The starting design is a 69-residue helical minibinder that sits against the loops and short helices of a mono/diheme cytochrome c family protein from Alphaproteobacteria. All structures and outcomes here are computed predictions, and none has been confirmed by experiment.

Target: MRLALALALVAGPALGEGLLPYEDAERVAEGRALYAENCASCHGADLEGEPDWQTPDAEGYLPAPPHDETGHTWHHPDPLLVRIVTEGTEAIVGGDYRSTMIGFGDILSEEEILNVLAYIKSTWPDEIRKMHDEMNARASGG

Starting design: MFTEEDVRELLRELIRRAEEIAGIPVQDPEYFEEQLLRIYRMAVARGMSPEEIRRFLENAFIALYFGMN

Folding the sequences together gives this model.
Amino acid sequence: MRLALALALVAGPALGEGLLPYEDAERVAEGRALYAENCASCHGADLEGEPDWQTPDAEGYLPAPPHDETGHTWHHPDPLLVRIVTEGTEAIVGGDYRSTMIGFGDILSEEEILNVLAYIKSTWPDEIRKMHDEMNARASGG
Amino acid sequence: MFTEEDVRELLRELIRRAEEIAGIPVQDPEYFEEQLLRIYRMAVARGMSPEEIRRFLENAFIALYFGMN
Repeated sequence: MRLALALALVAGPALGEGLLPYEDAERVAEGRALYAENCASCHGADLEGEPDWQTPDAEGYLPAPPHDETGHTWHHPDPLLVRIVTEGTEAIVGGDYRSTMIGFGDILSEEEILNVLAYIKSTWPDEIRKMHDEMNARASGG
Repeated sequence: MFTEEDVRELLRELIRRAEEIAGIPVQDPEYFEEQLLRIYRMAVARGMSPEEIRRFLENAFIALYFGMN
């Protein structure tokens, strides 16, 4: 008797699939350098975000959030992460929302954006990456 | 007058919009409720009008959810 019936338990989404090459050491290394140059001044060299990032300032802006497991980056499927970095939040949300994070689509290539996000994901604890991979699998069905 | 129930009603609409953009359910709605109520109380303590409170909460949710400011 094979375990094939038990594998109907969603053997499922191939771990490590998705858009972000977080297991490719060369692309992760490029992503780390790009992160340091373009992202770290706001999101922190250790992906920790700015102090009190969950509290708006007097003008209503929140400081830059973490990109580590304490933030919400890993809550988003890969296509949305790419859109956020490429277009910036103002373009995605629309209306009168204001953000200090610009879109990087005119500064970084799509491959470079994937490498930055791959670096970020490569820093997450294994369980967080696994949960993110499972979310990507569910989102691709929708 | 903007109340805590108005915060919860606003949050339900914000979550619906975020799910439309992201294509997946918001995973931790209780976290966002906790944060928005905290921020609401700050806004009330600062003497903001109902319209200012609404904008303050909307901007906070977007920044918290999308990871941007």

The binder's second helix lies along target residues Q54, T55, P56 and H72. Its third helix and tail reach a largely hydrophobic surface that includes the target's L62, L80, I84, V93 and Y97, while binder loop residue I24 rests against the target's P77, M135 and A139.

## Positions 32 and 53

Which way would binding move if the starting design acquired F32Y+I53R? Upward, the prediction says. On helix 2, Y32 keeps phenylalanine's contact with target H72 and adds a hydrogen bond to it, while binder D28 loses its own. Binder R46 also gains a bond to the backbone of target P56. Position 53 makes no steady target contact, but neither mutation is tested alone. Both carry forward.

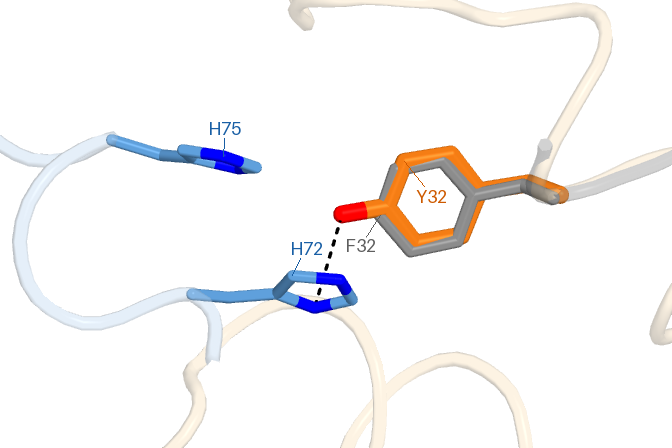
F32Y, with the old side chain in gray, the new one in orange and target residues H72 and H75 in blue. Here and below, any dashes link polar atoms that lie close in one sampled model; some don't hold up in repeat predictions, and the text doesn't count them.

## Position 66

How does F66M change binding? It leaves predicted binding about as is. On helix 3, methionine keeps the backbone bond to target H76 and contact with I84 and T89, giving up L80 and V93. A flexible hydrophobic side chain seems adequate here, but F66 stays.

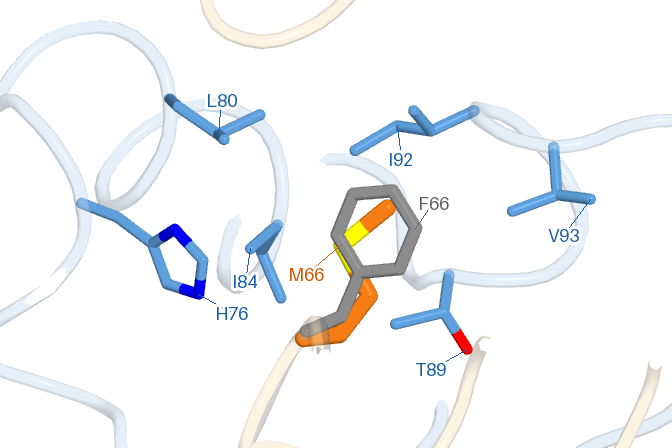
F66M among target residues L80, I84, T89 and V93.

## Position 65

After Y65L, how does the binder compare with the best design so far? It is predicted to bind worse. This helix 3 residue keeps its backbone bond to target H76 but no longer rests against it, suggesting that a flat ring suits the histidine better than leucine does.

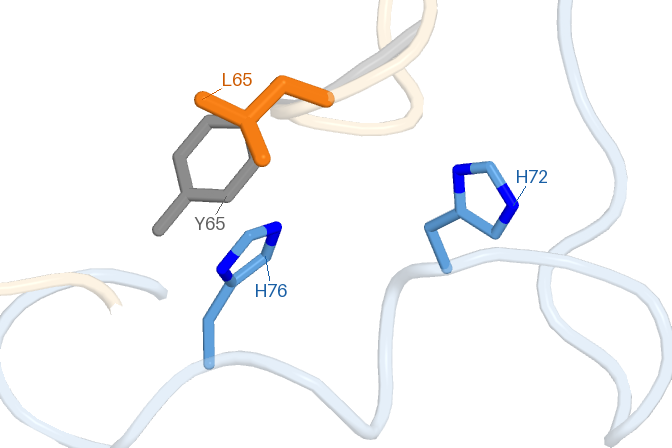
Y65L beside target residues H72 and H76.

## Positions 24 and 31

Where would I24H+Y31H take binding? Downward, in the prediction. Loop residue H24 keeps target P77 but loses M135 and A139, and H31 on helix 2 bonds to target H72 instead of Q54. Either the reduced hydrophobic contact or the switched bond could be responsible.

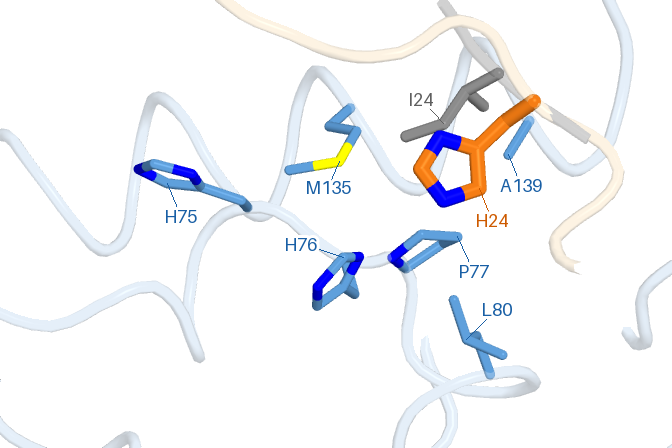
I24H near target residues P77, M135 and A139.

## Position 38

What does R38S do to binding? It erodes predicted binding. Arginine reaches from helix 2 to hydrogen bond with target T55 and the backbone of Q54. Serine makes no steady contact, presumably because it is too short to span the gap.

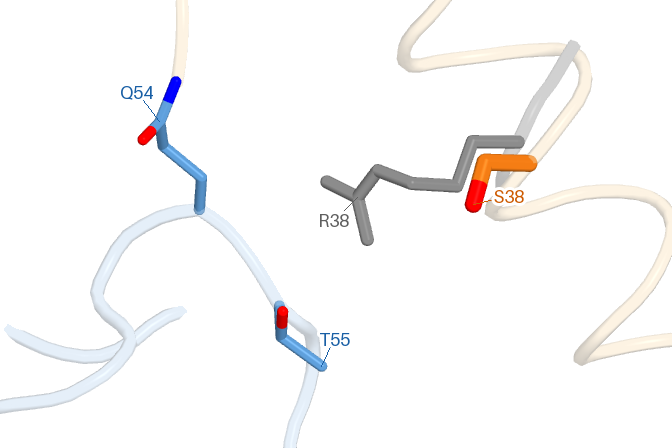
R38S facing target residues Q54 and T55.

## Position 32

How does a variant with Y32T compare? It is expected to bind far worse. Threonine loses both the hydrogen bond and the packing with target H72, and neighbouring binder Y31 comes off that histidine too. The adjacent aromatic rings may support each other in this pose.

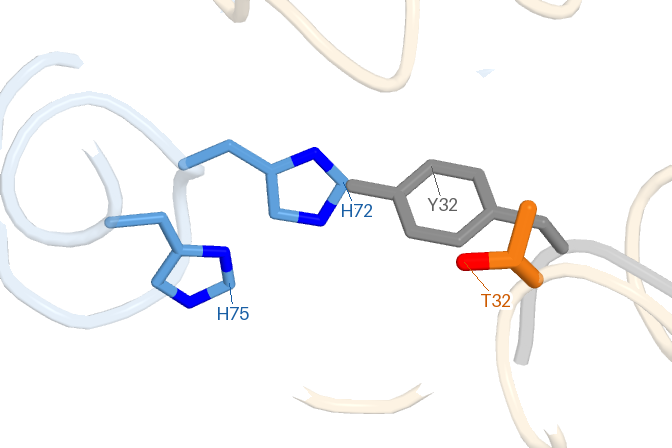
Y32T near target residues H72 and H75.

## Positions 24 and 59

Would I24Y+N59M move binding? Probably not, as the prediction stays about flat. Y24 loses target P77 and only grazes M135 and A139, while M59 on helix 3 keeps target Y97 and adds G60 and Y61. A loss and a gain may cancel, and neither mutation is kept.

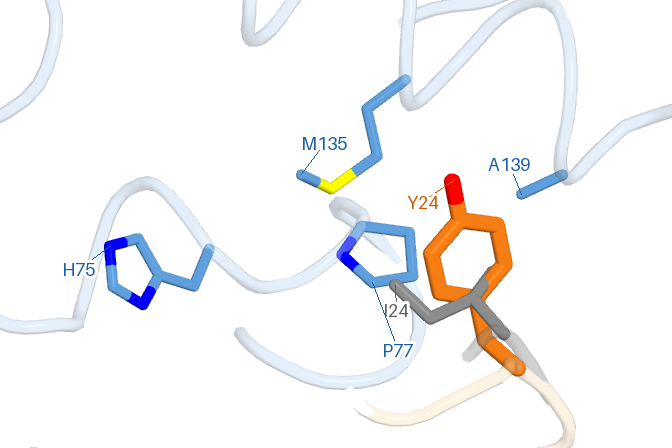
I24Y near target residues P77, M135 and A139.

## Position 39

How does I39S affect binding? It weakens modelled binding. Isoleucine on helix 2 gives the ring of target P56 a nonpolar partner, whereas serine only brushes it. Binder helix 3 gains contacts with target A58 and E59, apparently too little to compensate.

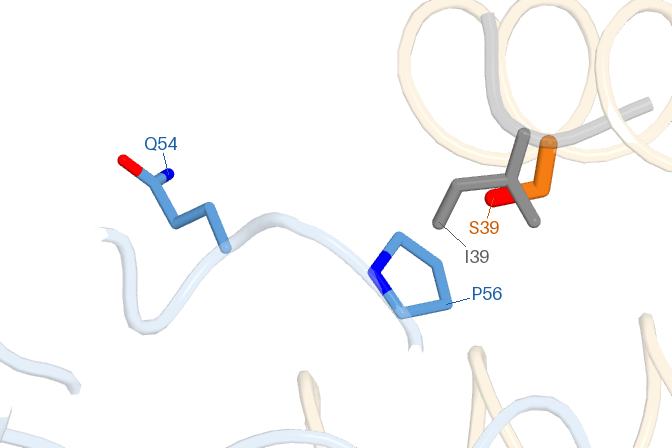
I39S beside target residues Q54 and P56.

## Positions 24 and 65

How does the binder fare after I24L+Y65R? It is predicted to bind worse. L24 keeps target P77 and A139 but loses M135, and R65 trades packing against target H76 for an extra hydrogen bond to it. This fits a preference for a ring at 65, though either mutation could contribute.

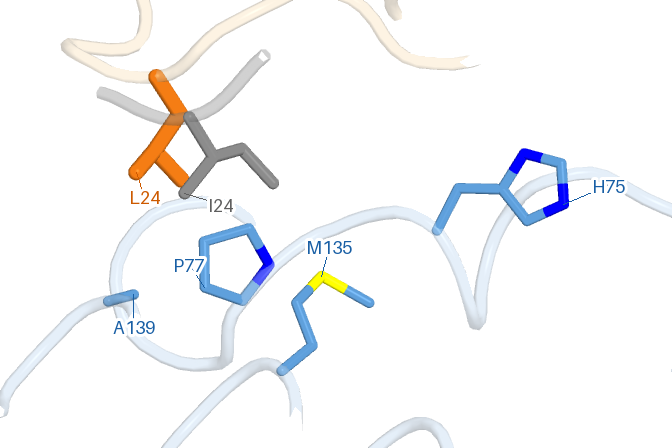
I24L near target residues P77, M135 and A139.

## Leucine at 62

If the best design so far acquires I62L, which way does binding go? Upward, by the prediction. Both side chains touch target V93 and Y97. Binder A63 gains contact with that tyrosine, while binder Y32 loses its bond to target H72. Leucine, which branches farther from the backbone, may sit more comfortably in helix 3. The mutation carries forward.

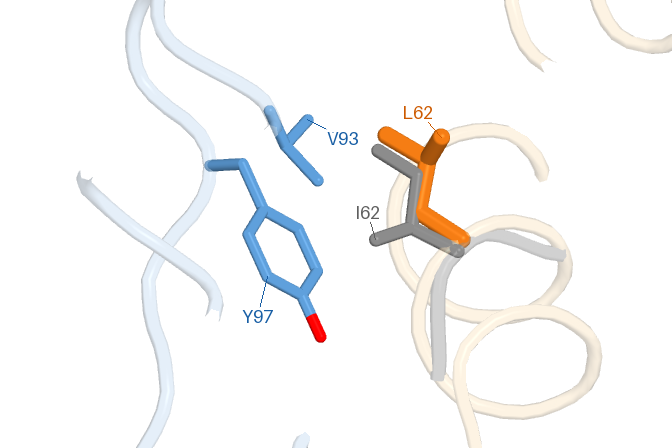
I62L against target residues V93 and Y97.

## Asparagine at 62

What does L62N in the binder do? It leaves computed binding about the same. Asparagine is polar but shaped much like leucine, and it still touches target V93 and Y97. Shape may therefore matter more here than hydrophobicity. Leucine stays.

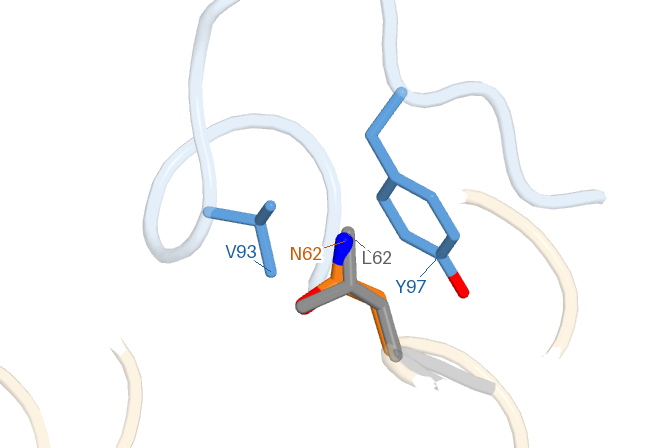
L62N against target residues V93 and Y97.

## Positions 31 and 38

How does Y31L+R38K compare with the best design so far? It is predicted to bind far worse. L31 loses the bond to target Q54 and only skims H72, while K38 keeps neither of arginine's bonds to target Q54 and T55. Positive charge alone seems unable to preserve those bonds, although the two mutations' costs cannot be separated.

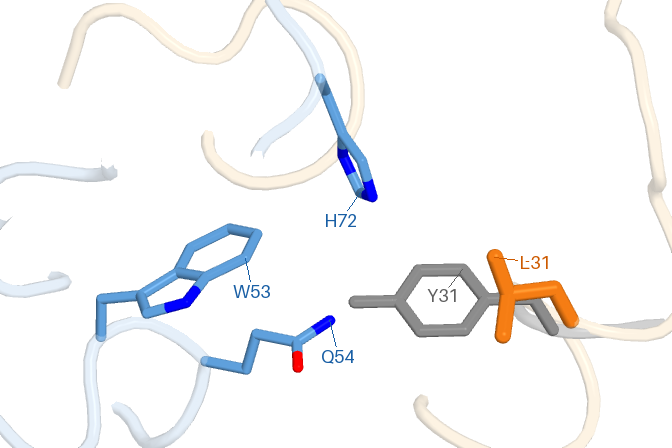
Y31L near target residues W53, Q54 and H72.

## Positions 38 and 69

In which direction would R38H+N69V push binding? Sharply downward, in the prediction. H38 has no steady partner in place of target Q54 and T55. At the binder's tail, N69 touches target L62 and bonds to Y97 and T100, whereas valine merely grazes target H43. Both sets of lost polar contacts may matter.

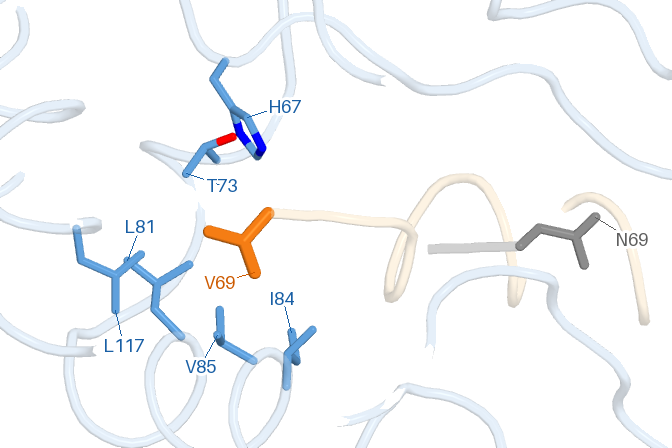
N69V, with the old binder laid onto the new pose, near target residues H67, T73, I84 and V85.

## Position 63

How does A63D change binding? It greatly boosts predicted binding. On helix 3, aspartate keeps alanine's contacts with target L62 and Y97, adds Y61, and hydrogen bonds to Y97 and the backbone of target L62. Its carboxylate probably finds donors that a methyl group cannot use.

The pose shifts as well. Binder I21 now meets target R83 and I92, while binder Y32 leaves target H72 and binder R38 loses its bond to target T55. A63D carries forward.

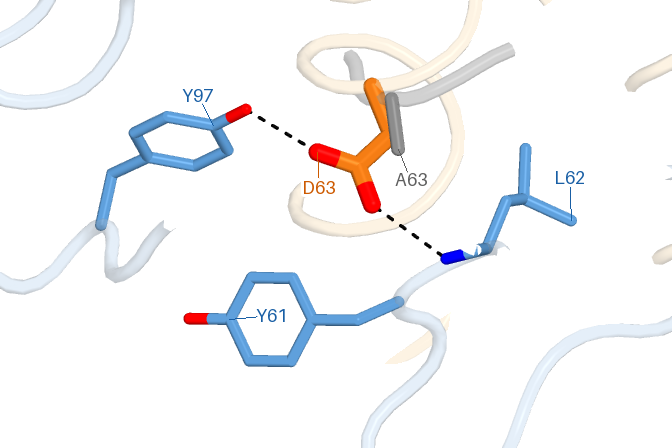
A63D among target residues Y61, L62 and Y97.

## Phenylalanine at 31

Following Y31F, how does the binder compare? It is expected to bind far worse. In the shifted pose, binder Y31 both leans on target H72 and hydrogen bonds to it. Phenylalanine touches target H72 and H75 but cannot make the bond, which points to the hydroxyl as important.

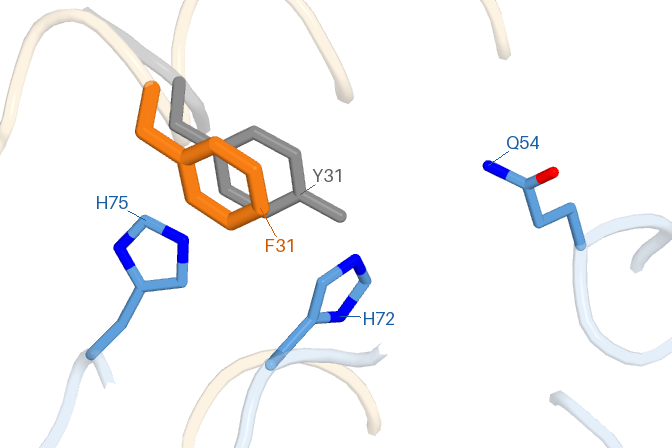
Y31F near target residues Q54, H72 and H75.

## Position 68

Where would binding go with M68S? Steeply downward, the prediction says. Methionine in the binder's tail nestles among target T73, H76 and I84, while serine touches only H72. Binder N69 also loses target W53 and L62, so the long nonpolar side chain probably anchors the tail.

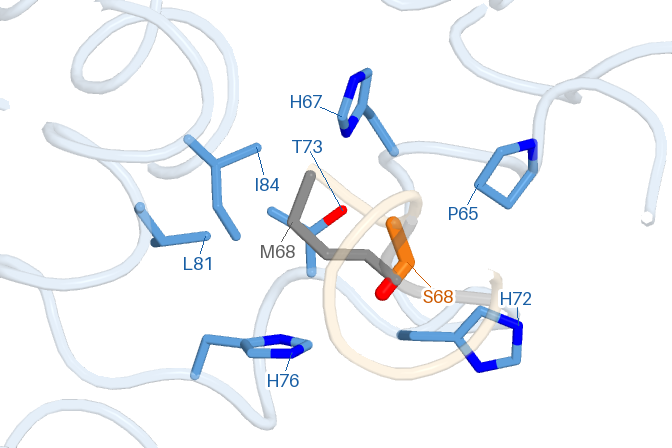
M68S among target residues H72, T73, H76 and I84.

## Tryptophan at 31

What effect does Y31W have? It severely erodes modelled binding. Tryptophan contacts target H72 and H75 without tyrosine's hydrogen bond, and the binder's tail loses contacts with target H76 and W53. A larger ring appears to be no substitute for a well-placed hydroxyl.

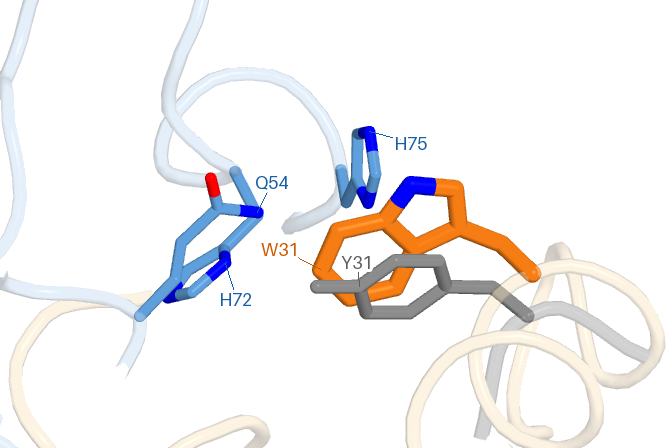
Y31W near target residues Q54, H72 and H75.

## Threonine at 31

How does Y31T stand against the best design so far? It is predicted to bind far worse. Threonine makes no steady target contact, the pose shifts, and binder D28 loses its bond to target H75. A hydroxyl apparently needs tyrosine's reach to engage target H72.

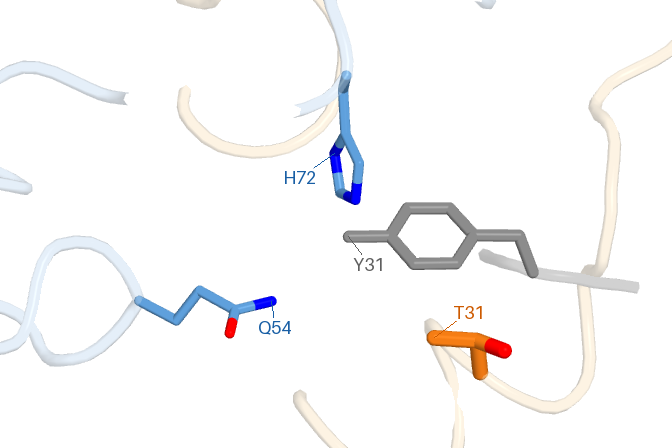
Y31T near target residues Q54 and H72.

## Positions 27 and 63

Which way would Q27F+D63L send binding? Far downward, in the prediction. Binder loop residue 27 trades target M135 for W74, H75 and M131. L63 still touches target Y61, L62 and Y97, and adds S99, but loses aspartate's hydrogen bonds. Their loss is a plausible cause, though F27 may share the blame.

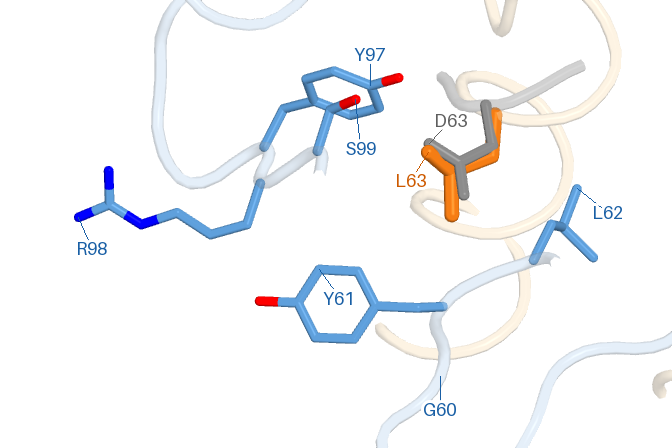
D63L among target residues Y61, L62, Y97 and S99.

## What the predictions favor

The best design overall carries F32Y+I53R+I62L+A63D. It has a confidently modelled interface and is predicted to bind far better than the start.

Final design: MFTEEDVRELLRELIRRAEEIAGIPVQDPEYYEEQLLRIYRMAVARGMSPEERRRFLENAFLDLYFGMN

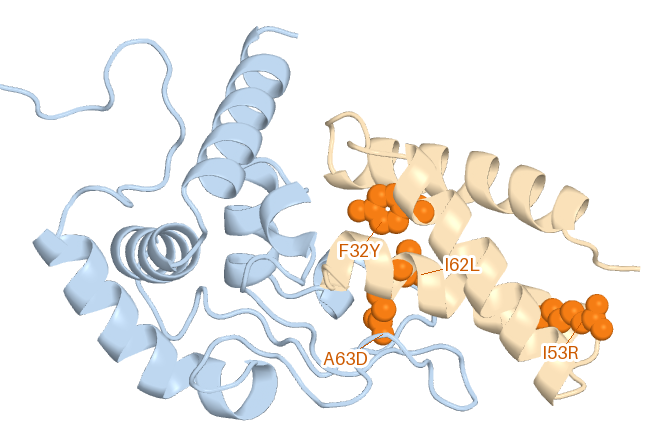
The final complex, with the target in pale blue, the binder in pale orange and the side chains that differ from the start as orange spheres.

The predictions favor precisely placed hydrogen bonds backed by nonpolar contact. The clearest preferences in the binder are aspartate at 63, bonding to target Y97 and the L62 backbone; tyrosine at 31, offering both ring and hydroxyl to target H72; and methionine at 68, lying among target T73, H76 and I84.

They also favor binder R38 reaching the backbone of target Q54, a hydrophobic residue at 39 against target P56, and a ring at 65 against target H76. Binder position 62 does comparably with leucine or asparagine, as does 66 with phenylalanine or methionine. An aromatic residue at 32 is preferred before the pose shifts, while support for binder I24 and N69 comes only from paired mutations.

The changes to avoid are shrinking contact residues to serine or threonine, and replacing a well-placed hydrogen bond with nonpolar contact alone. Against this target, even a swap as small as Y31F can carry a large predicted cost.